# Mutating a minibinder against a Bacteroidota domain

A tryptophan on a strand of the target marked this binding site, which also held other hydrophobic side chains and several charged loops. The target was a Fibrobacter succinogenes major paralogous domain-containing protein from Bacteroidota, and the binder was a 94-residue helical minibinder. Every structure and outcome here was computed, and none was measured.

Target sequence: MRIRSLQTILPVILLLFTSGTGDEGIRIGKQTWMNRNLEVEQFSNGTRIKQAKTEDEWLDAGAKGEPVWCYYEFDDKLGKPYGKLYNWYAVSHPSGLAPSGWRIPEVDDYLKLMEEFGGKDSCALVLKNTDGWSGRKKGNGSNASGFSALPGGMVDDAGWFGLEGYFGGWWTASTDSTGKPVMVGLDFAHTGATFTSEDKSFGYAVRCIQGK

Starting binder: MSRYPEGVSKEVRELAERVEKRFEEIKRIFVKTGGDSKLARKLLVELYRPIGKEARKIVRDPEEKRSLVEWVKEMRAEFFDFVEEELERMKRRQ

Co-folded model of the target and the binder:
């Protein structure tokens, strides 16, 4: 019986640590995901996306069906670590929210991500970041996936914020059978992820996936 | 901890009372369902929708808004402390 040496293990460890696709991407199974939430302020054609800095500006954009983004609590310092919250009108905009080489993930893209880690009901521990989640450190994940999910919360259609530290939500490019947009959520206590149909005027983060 | 935001109109206080009742209702549902955090999150989102829209109709000045916002943040923190405590209690019974 041959005993496998430390040298056999070393190439495997190196491949795991260098399997990313560059400074902005992380390979997870057969997919490559952005390693942080989206932070663009312009569509792909160069048109600027309006920043809401007040409740009235957020509400006005939603009422008019116009694209908008904000930081959590309209506070650059608090919100920047979580990336930007975008309304659906930004996500679905024909000018293209995702940077060149990236796209907005569909529900199926998230399901495939989750299957790498035991499926929708078991994936939270390995997707969540190692800090930032509430629950007396019990809400934190292992980040074994490298996805580094952050609990950036949400903004509602009236410009009210909630759930920072307890919940992270991400838009998908998918809509349900009634045409409502779908978002994916992780929370501090649940062992899995949820998909929820949501109003177009709500704000969630976006995490892009590589591809066309 | 105060059950009302301080220095607010009767209308804002009545809104705060409804919000408090909803937090207490959600706590009871969390316990009754054996700690179903997915359901509790869904109910919290449903609570947030009417607060923002209703508050905009009745809040008259920035100080009143700040008082209500800070009070809601405190109620939310209390709720998540409750959730953590109940999850710990459920573990000890196993």
């Amino acid at each position: 019986m041959r005993i496998r040496s430390l040298q056999t293990i070393l190439p495997v460890i190196l491949l795991l640590f260098t399997s990313g696709t560059g400074d902005e991407g992380i390979r997870i199974g057969k997919q490559t995901w952005m390693n942080r939430n989206l932070e663009v302020e312009q569509f792909s054609n160069g048109t600027r996306i309006k920043q809401a800095k007040t409740e009235d500006e957020w509400l006005d954009a939603g009422a008019k069906g116009e694209p908008v983004w904000c930081y959590y609590e309209f506070d650059d310092k608090l919100g920047k670590p979580y990336g930007k919250l975008y309304n659906w009108y930004a996500v679905s905009h024909p000018s293209g929210l995702a940077p060149s080489g990236w796209r907005i993930p569909e529900v199926d893209d998230y399901l495939k991500l989750m299957e790498e880690f035991g499926g929708k009901d078991s994936c939270a521990l390995v997707l969540k970041n190692t800090d930032g989640w509430s629950g007396r450190k019990k809400g934190n994940g292992s980040n074994a996936s490298g996805f580094s999910a952050l609990p950036g919360g949400m903004v509602d259609d009236a410009g009210w914020f909630g759930l920072e530290g307890y919940f992270g939500g991400w838009w998908t490019a998918s809509t349900d059978s009634t045409g409502k947009p779908v978002m994916v959520g992780l929370d501090f206590a649940h062992t899995g992820a949820t998909f929820t149909s949501e109003d177009k005027s709500f704000g969630y983060a976006v995490r892009c996936i590589q591809g066309k | 901890m105060s059950r009302y935001p301080e220095g607010v109109s009767k209308e804002v206080r009545e809104l705060a009372e409804r919000v408090e009742k909803r937090f207490e209702e959600i706590k009871r549902i969390f316990v009754k369902t054996g700690g179903d955090s997915k359901l509790a999150r869904k109910l919290l989102v449903e609570l947030y929708r009417p607060i923002g829209k209703e508050a905009r109709k009745i809040v008259r000045d920035p100080e009143e808004k700040r008082s209500l916002v800070e009070w809601v943040k405190e109620m939310r923190a209390e709720f998540f402390d409750f959730v953590e405590e109940e999850l710990e209690r459920m573990k000890r019974r196993q």

The binder met the target with its second and third helices. Its I51, A55, L68 and V69 gathered around that tryptophan, W160, while its F80 and V83 lay against target F188. Each mutant was made from, and compared with, the best design so far, called the parent sequence.

## V45L

The predicted binding verdict on V45L was essentially no change. On helix 2, valine had only grazed target L163 and F202, whereas the longer leucine rested against M154 and L163. Salt bridges from binder R56 to target E55 and from binder E88 to target K138 disappeared, perhaps offsetting the added packing. Valine stayed.

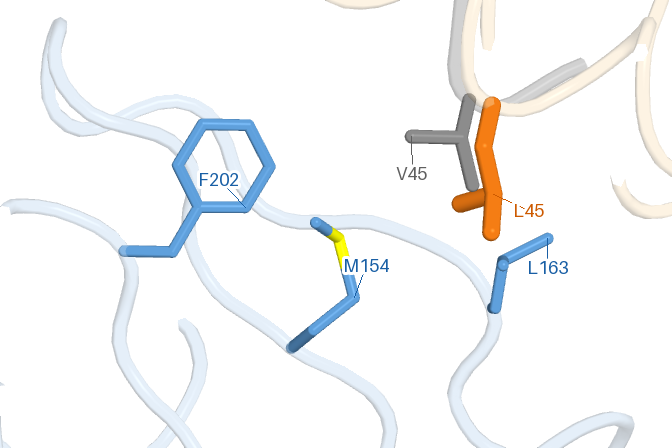
V45L beside target M154, L163 and F202, with the old side chain gray, the new one orange and target residues blue. The close-ups each come from a single predicted structure, whose polar contacts are dashed; the text goes by what most predictions agree on, which may be fewer bonds.

## K65V and L87E

Predicted affinity after K65V and L87E was greatly reduced. Both sat on helix 3, where K65 had formed a salt bridge with target E55 and L87 had brushed target A189. The mutant could not be placed reliably and was dropped. Losing the bridge was a plausible cause, but the two mutations were not separated.

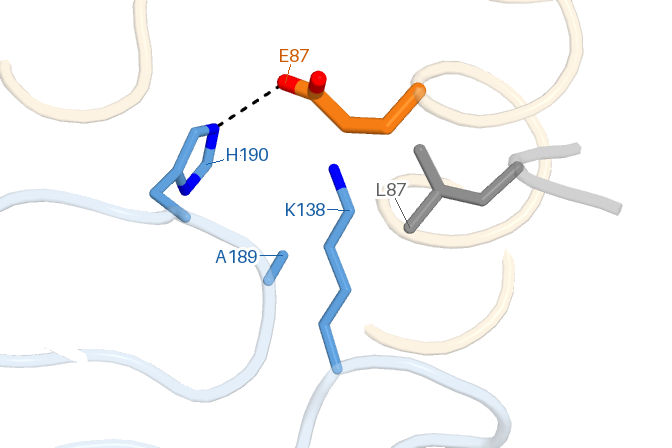
L87E with target K138, A189 and H190.

## V83F

The V83F mutant showed reduced predicted binding and was set aside. Valine on helix 3 had nestled against target F188. A bulky ring may not have fitted there, although the modelled complex was too uncertain to show this.

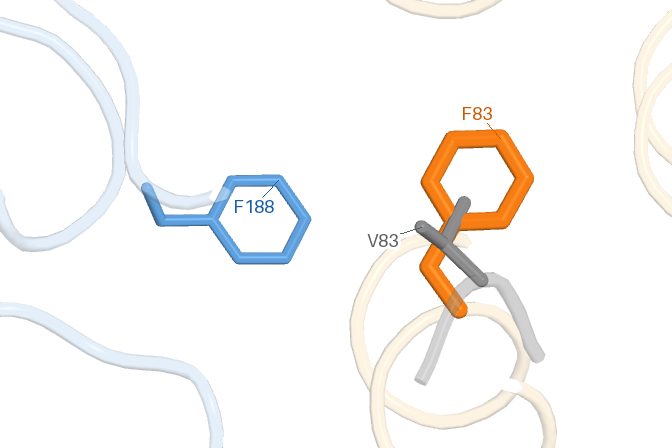
V83F next to target F188.

## F80M

Swapped into the parent sequence, F80M greatly boosted predicted binding. Methionine on helix 3 touched the same target residues as phenylalanine had: L163, Y166 and F188. Elsewhere, binder S37 gained a hydrogen bond to target D187 and contact with F188, and binder R41 reached target L163, while binder Y48, R49 and A55 each lost some contact. The flexible side chain may have let this particular design settle differently. F80M was carried forward.

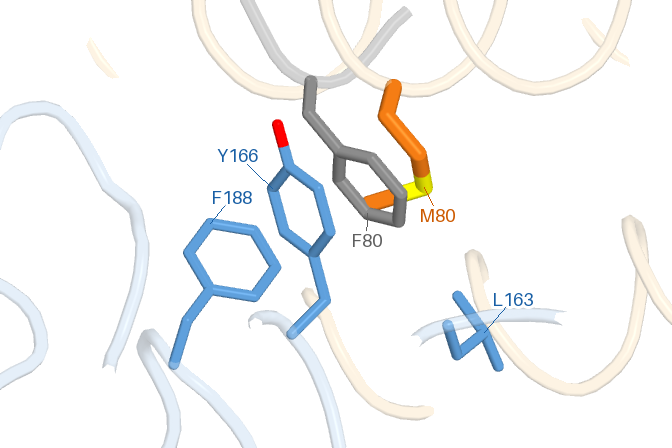
F80M among target L163, Y166 and F188.

## A55W and E85H

A55W and E85H left the binder's predicted potency about the same. On helix 2, tryptophan leaned on target W160, which alanine had hardly reached. On helix 3, histidine only skimmed target R136, as glutamate had. Binder R56 also gained a salt bridge to target D60, but the extra contacts brought no net benefit, and neither mutation was kept.

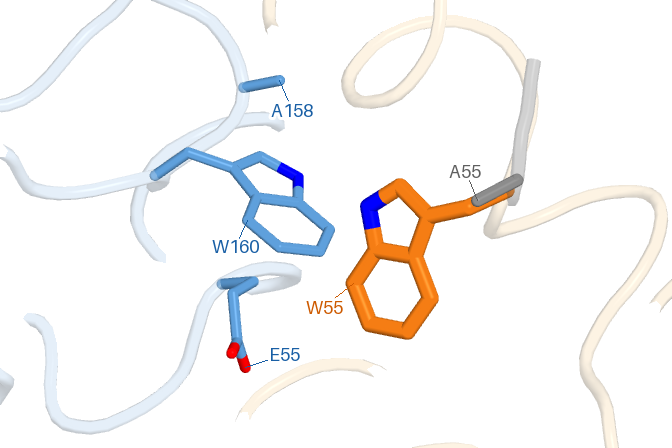
A55W with target E55, A158 and W160.

## S37Q

For S37Q, the computed verdict was much weaker binding. Serine on helix 2 had touched target F188 and hydrogen-bonded to D187 and the backbone of H190. The longer glutamine may have disrupted the arrangement serine had in this parent sequence, but no trustworthy complex emerged to confirm it. The mutant was not adopted.

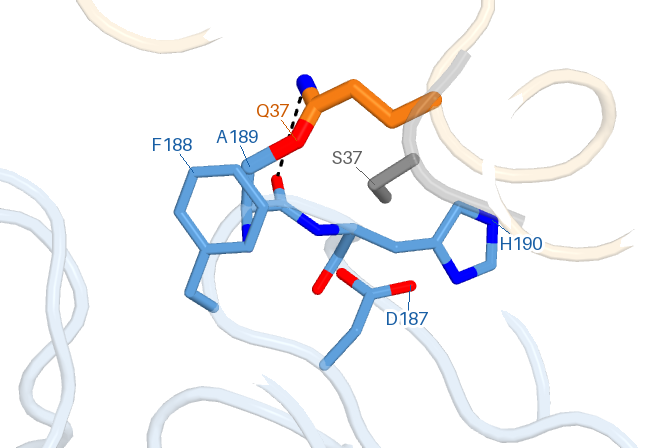
S37Q with target D187, F188, A189 and H190.

## I51L and L68V

Modelled affinity fell sharply after I51L and L68V. Binder I51 on helix 2 and L68 on helix 3 had both pressed against target W160, and the mutant's placement was uncertain. Since both replacements were hydrophobic, shape and reach probably mattered at one or both positions. The original pair stayed.

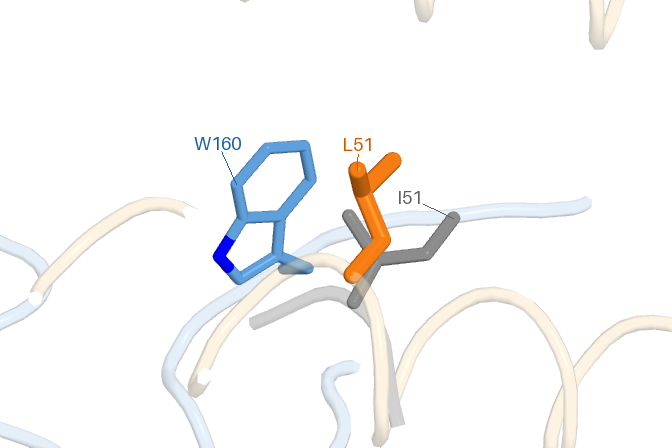
I51L beside target W160.

## K65A and E85L

The mutant carrying K65A and E85L showed far weaker predicted binding. On helix 3, alanine removed the charge that had paired with target E55, and leucine replaced a glutamate in marginal contact with target R136. No dependable binding geometry was found. As with K65V, a lost salt bridge was a possible cause, confounded by a second mutation. Both mutations were discarded.

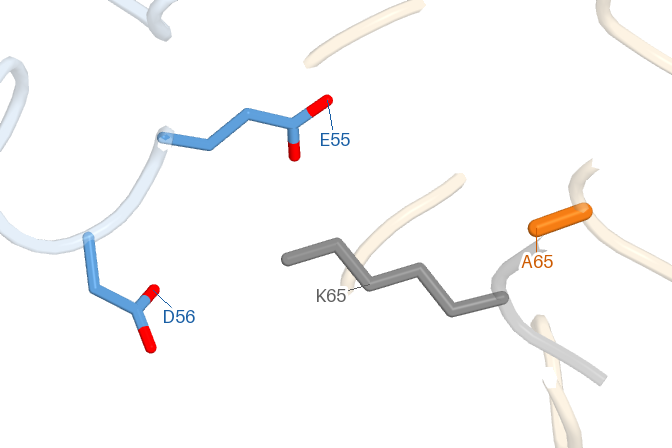
K65A with target E55 and D56.

## R56K

Introduced into the parent sequence, R56K severely impaired predicted binding. Arginine on helix 2 had formed a salt bridge with target D56 and lain against L59. Lysine kept the charge, so arginine's reach or its broad hydrogen-bonding tip may have been needed. The mutant gave no reliable structure, and R56 stayed.

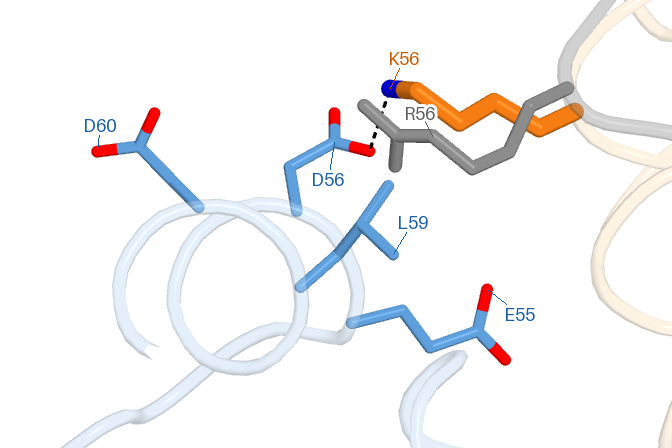
R56K with target E55, D56, L59 and D60.

## V45F

V45F rendered the binder far less potent in the prediction. Valine by now rested against target M154 and F202, and phenylalanine did the same. However, binder R41 lost its salt bridge to target E198 and hydrogen bond to Y204, and binder V69 left target W160. A position that had tolerated leucine may have been too tight for a ring, shifting the helices. Valine was retained.

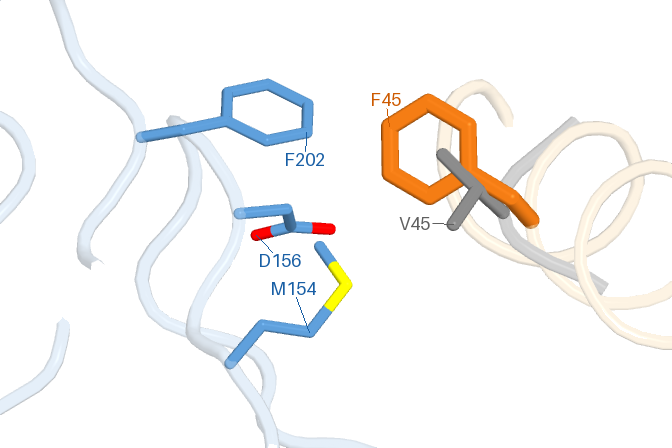
V45F with target M154, D156 and F202.

## R76E

The predicted verdict on R76E was improved binding. Arginine on helix 3 had paired with target E73, hydrogen-bonded to the backbone of F161 and touched G162. Glutamate instead hydrogen-bonded to the backbone of target L163 and lay against L163 and Y166. A carboxylate can accept a hydrogen bond from a backbone amide, which may have suited this loop.

Binder K38 and E84 also gained hydrogen bonds to the backbone of target F195 and R136, respectively, while binder S37 lost its hold on target D187 and F188. R76E joined F80M in the parent sequence.

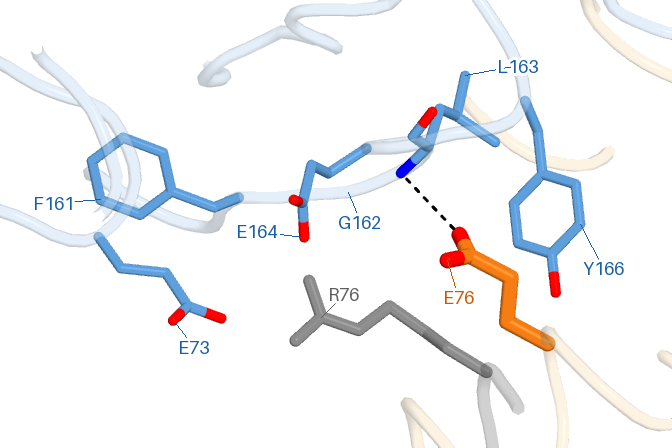
R76E with target E73, F161, G162, L163, E164 and Y166.

## E20A and S37Q

Predicted affinity improved after E20A and S37Q. Position 20, on helix 1, made no lasting target contact with either side chain. Serine 37 had rested on target H190, whereas glutamine touched both A189 and H190 and hydrogen-bonded to their backbones. Binder R41 also gained packing against target D187.

S37Q alone had been very harmful earlier. With R76E present, serine's bond to target D187 was already gone, so replacing it may have cost less. A contribution from E20A could not be excluded, and both mutations were carried forward.

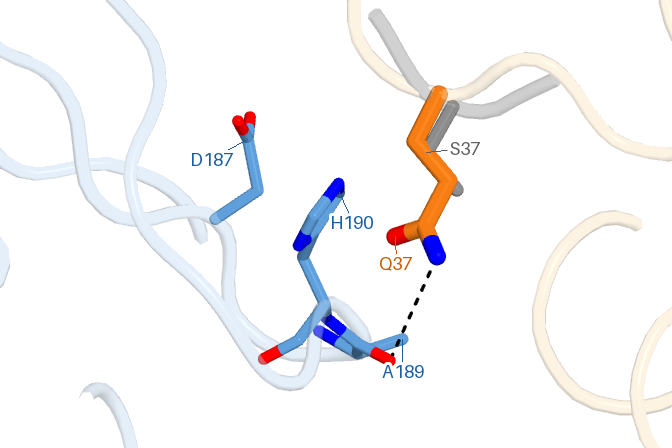
S37Q with target D187, A189 and H190.

## E85L

The E85L mutant showed roughly unchanged predicted binding and was not kept. Glutamate had by now formed a salt bridge with target R136, while leucine made no persistent contact, so that bridge appeared dispensable. This pointed toward K65A as the damaging half of the earlier pair, although the parent sequence had since changed.

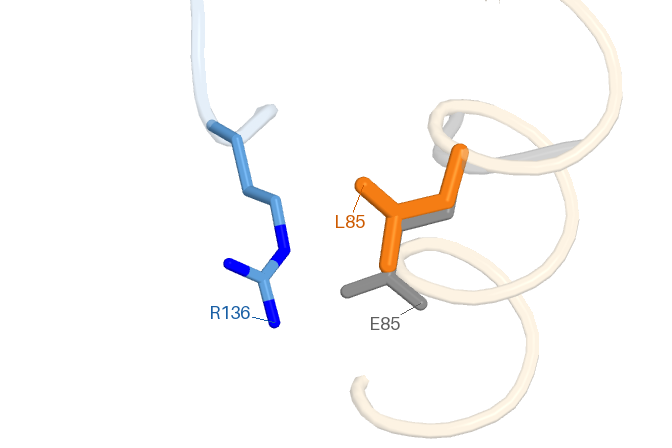
E85L near target R136.

## K53P

Placed in the parent sequence, K53P hardly altered computed binding. Proline on helix 2 kept lysine's contact with target A158 but lost its salt bridge to D157. Binder R49 also left target D156, and binder E84 lost its hydrogen bonds to the backbone of target R136 and K137. The contacts did not explain why these losses, and a residue that usually strains helices, were tolerated. Lysine stayed.

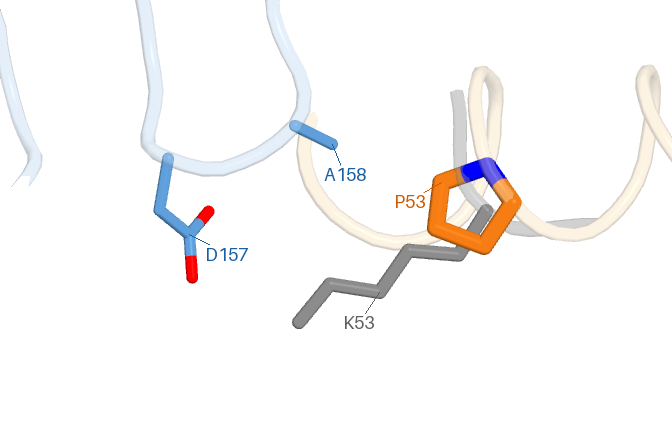
K53P with target D157 and A158.

## M80F

M80F rendered the binder neither clearly more nor less potent in the model. The restored phenylalanine touched target Y166 and F188, as methionine did, and added L163. Methionine's large earlier advantage therefore seemed to depend on the surrounding sequence. M80 was retained.

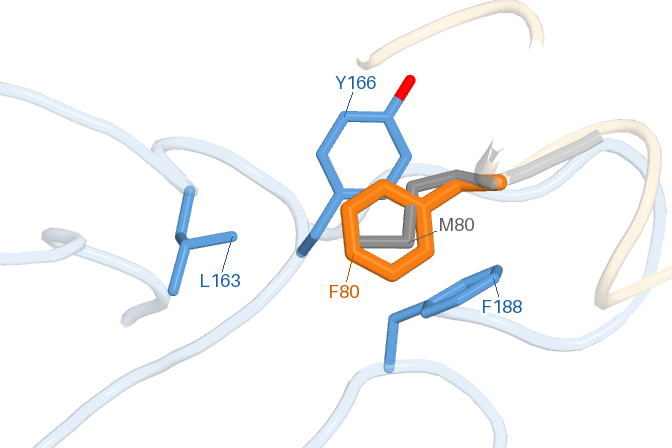
M80F among target L163, Y166 and F188.

## The final design

The best design carried E20A, S37Q, R76E and F80M. It was predicted to bind far better than the start, with a confidently modelled interface.

Final binder: MSRYPEGVSKEVRELAERVAKRFEEIKRIFVKTGGDQKLARKLLVELYRPIGKEARKIVRDPEEKRSLVEWVKEMEAEFMDFVEEELERMKRRQ

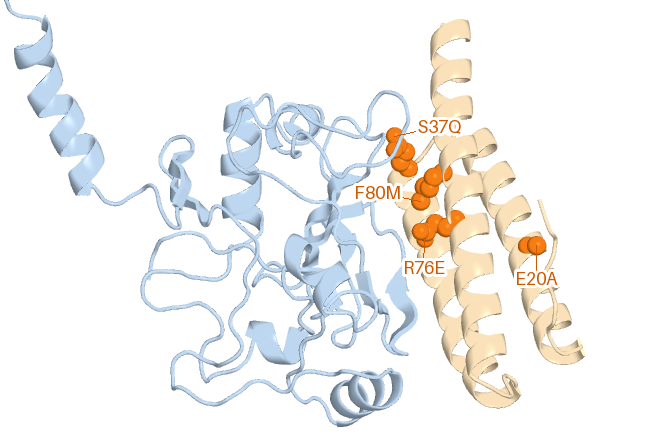
The whole final complex, with the target pale blue, the binder pale orange and side chains that differ from the start as orange spheres.

## What this target wants from a binder

The predictions favored closely fitted hydrophobic side chains on helices 2 and 3. Binder Y48, I51, V69 and V72 surrounded target W160, and binder V45 met target M154 and F202, with leucine also tolerated at 45. Target F188 was covered by binder V83 and by position 80, where methionine helped early and phenylalanine served about equally well later.

Around this packing, the predictions favored arginine at binder position 56 and probably lysine at 65, facing the target's acidic E55 and D56. They also favored polar side chains that reached target loop backbones: glutamate at 76 and, in the company of E20A and R76E, glutamine at 37. Binder R41, R49 and E84 made further polar contacts but were never mutated.

The changes to avoid, by these predictions, were phenylalanine at 45 or 83, lysine at 56, the I51L and L68V pair, and probably loss of the charge at 65. The salt bridges from binder K53 and E85 appeared optional.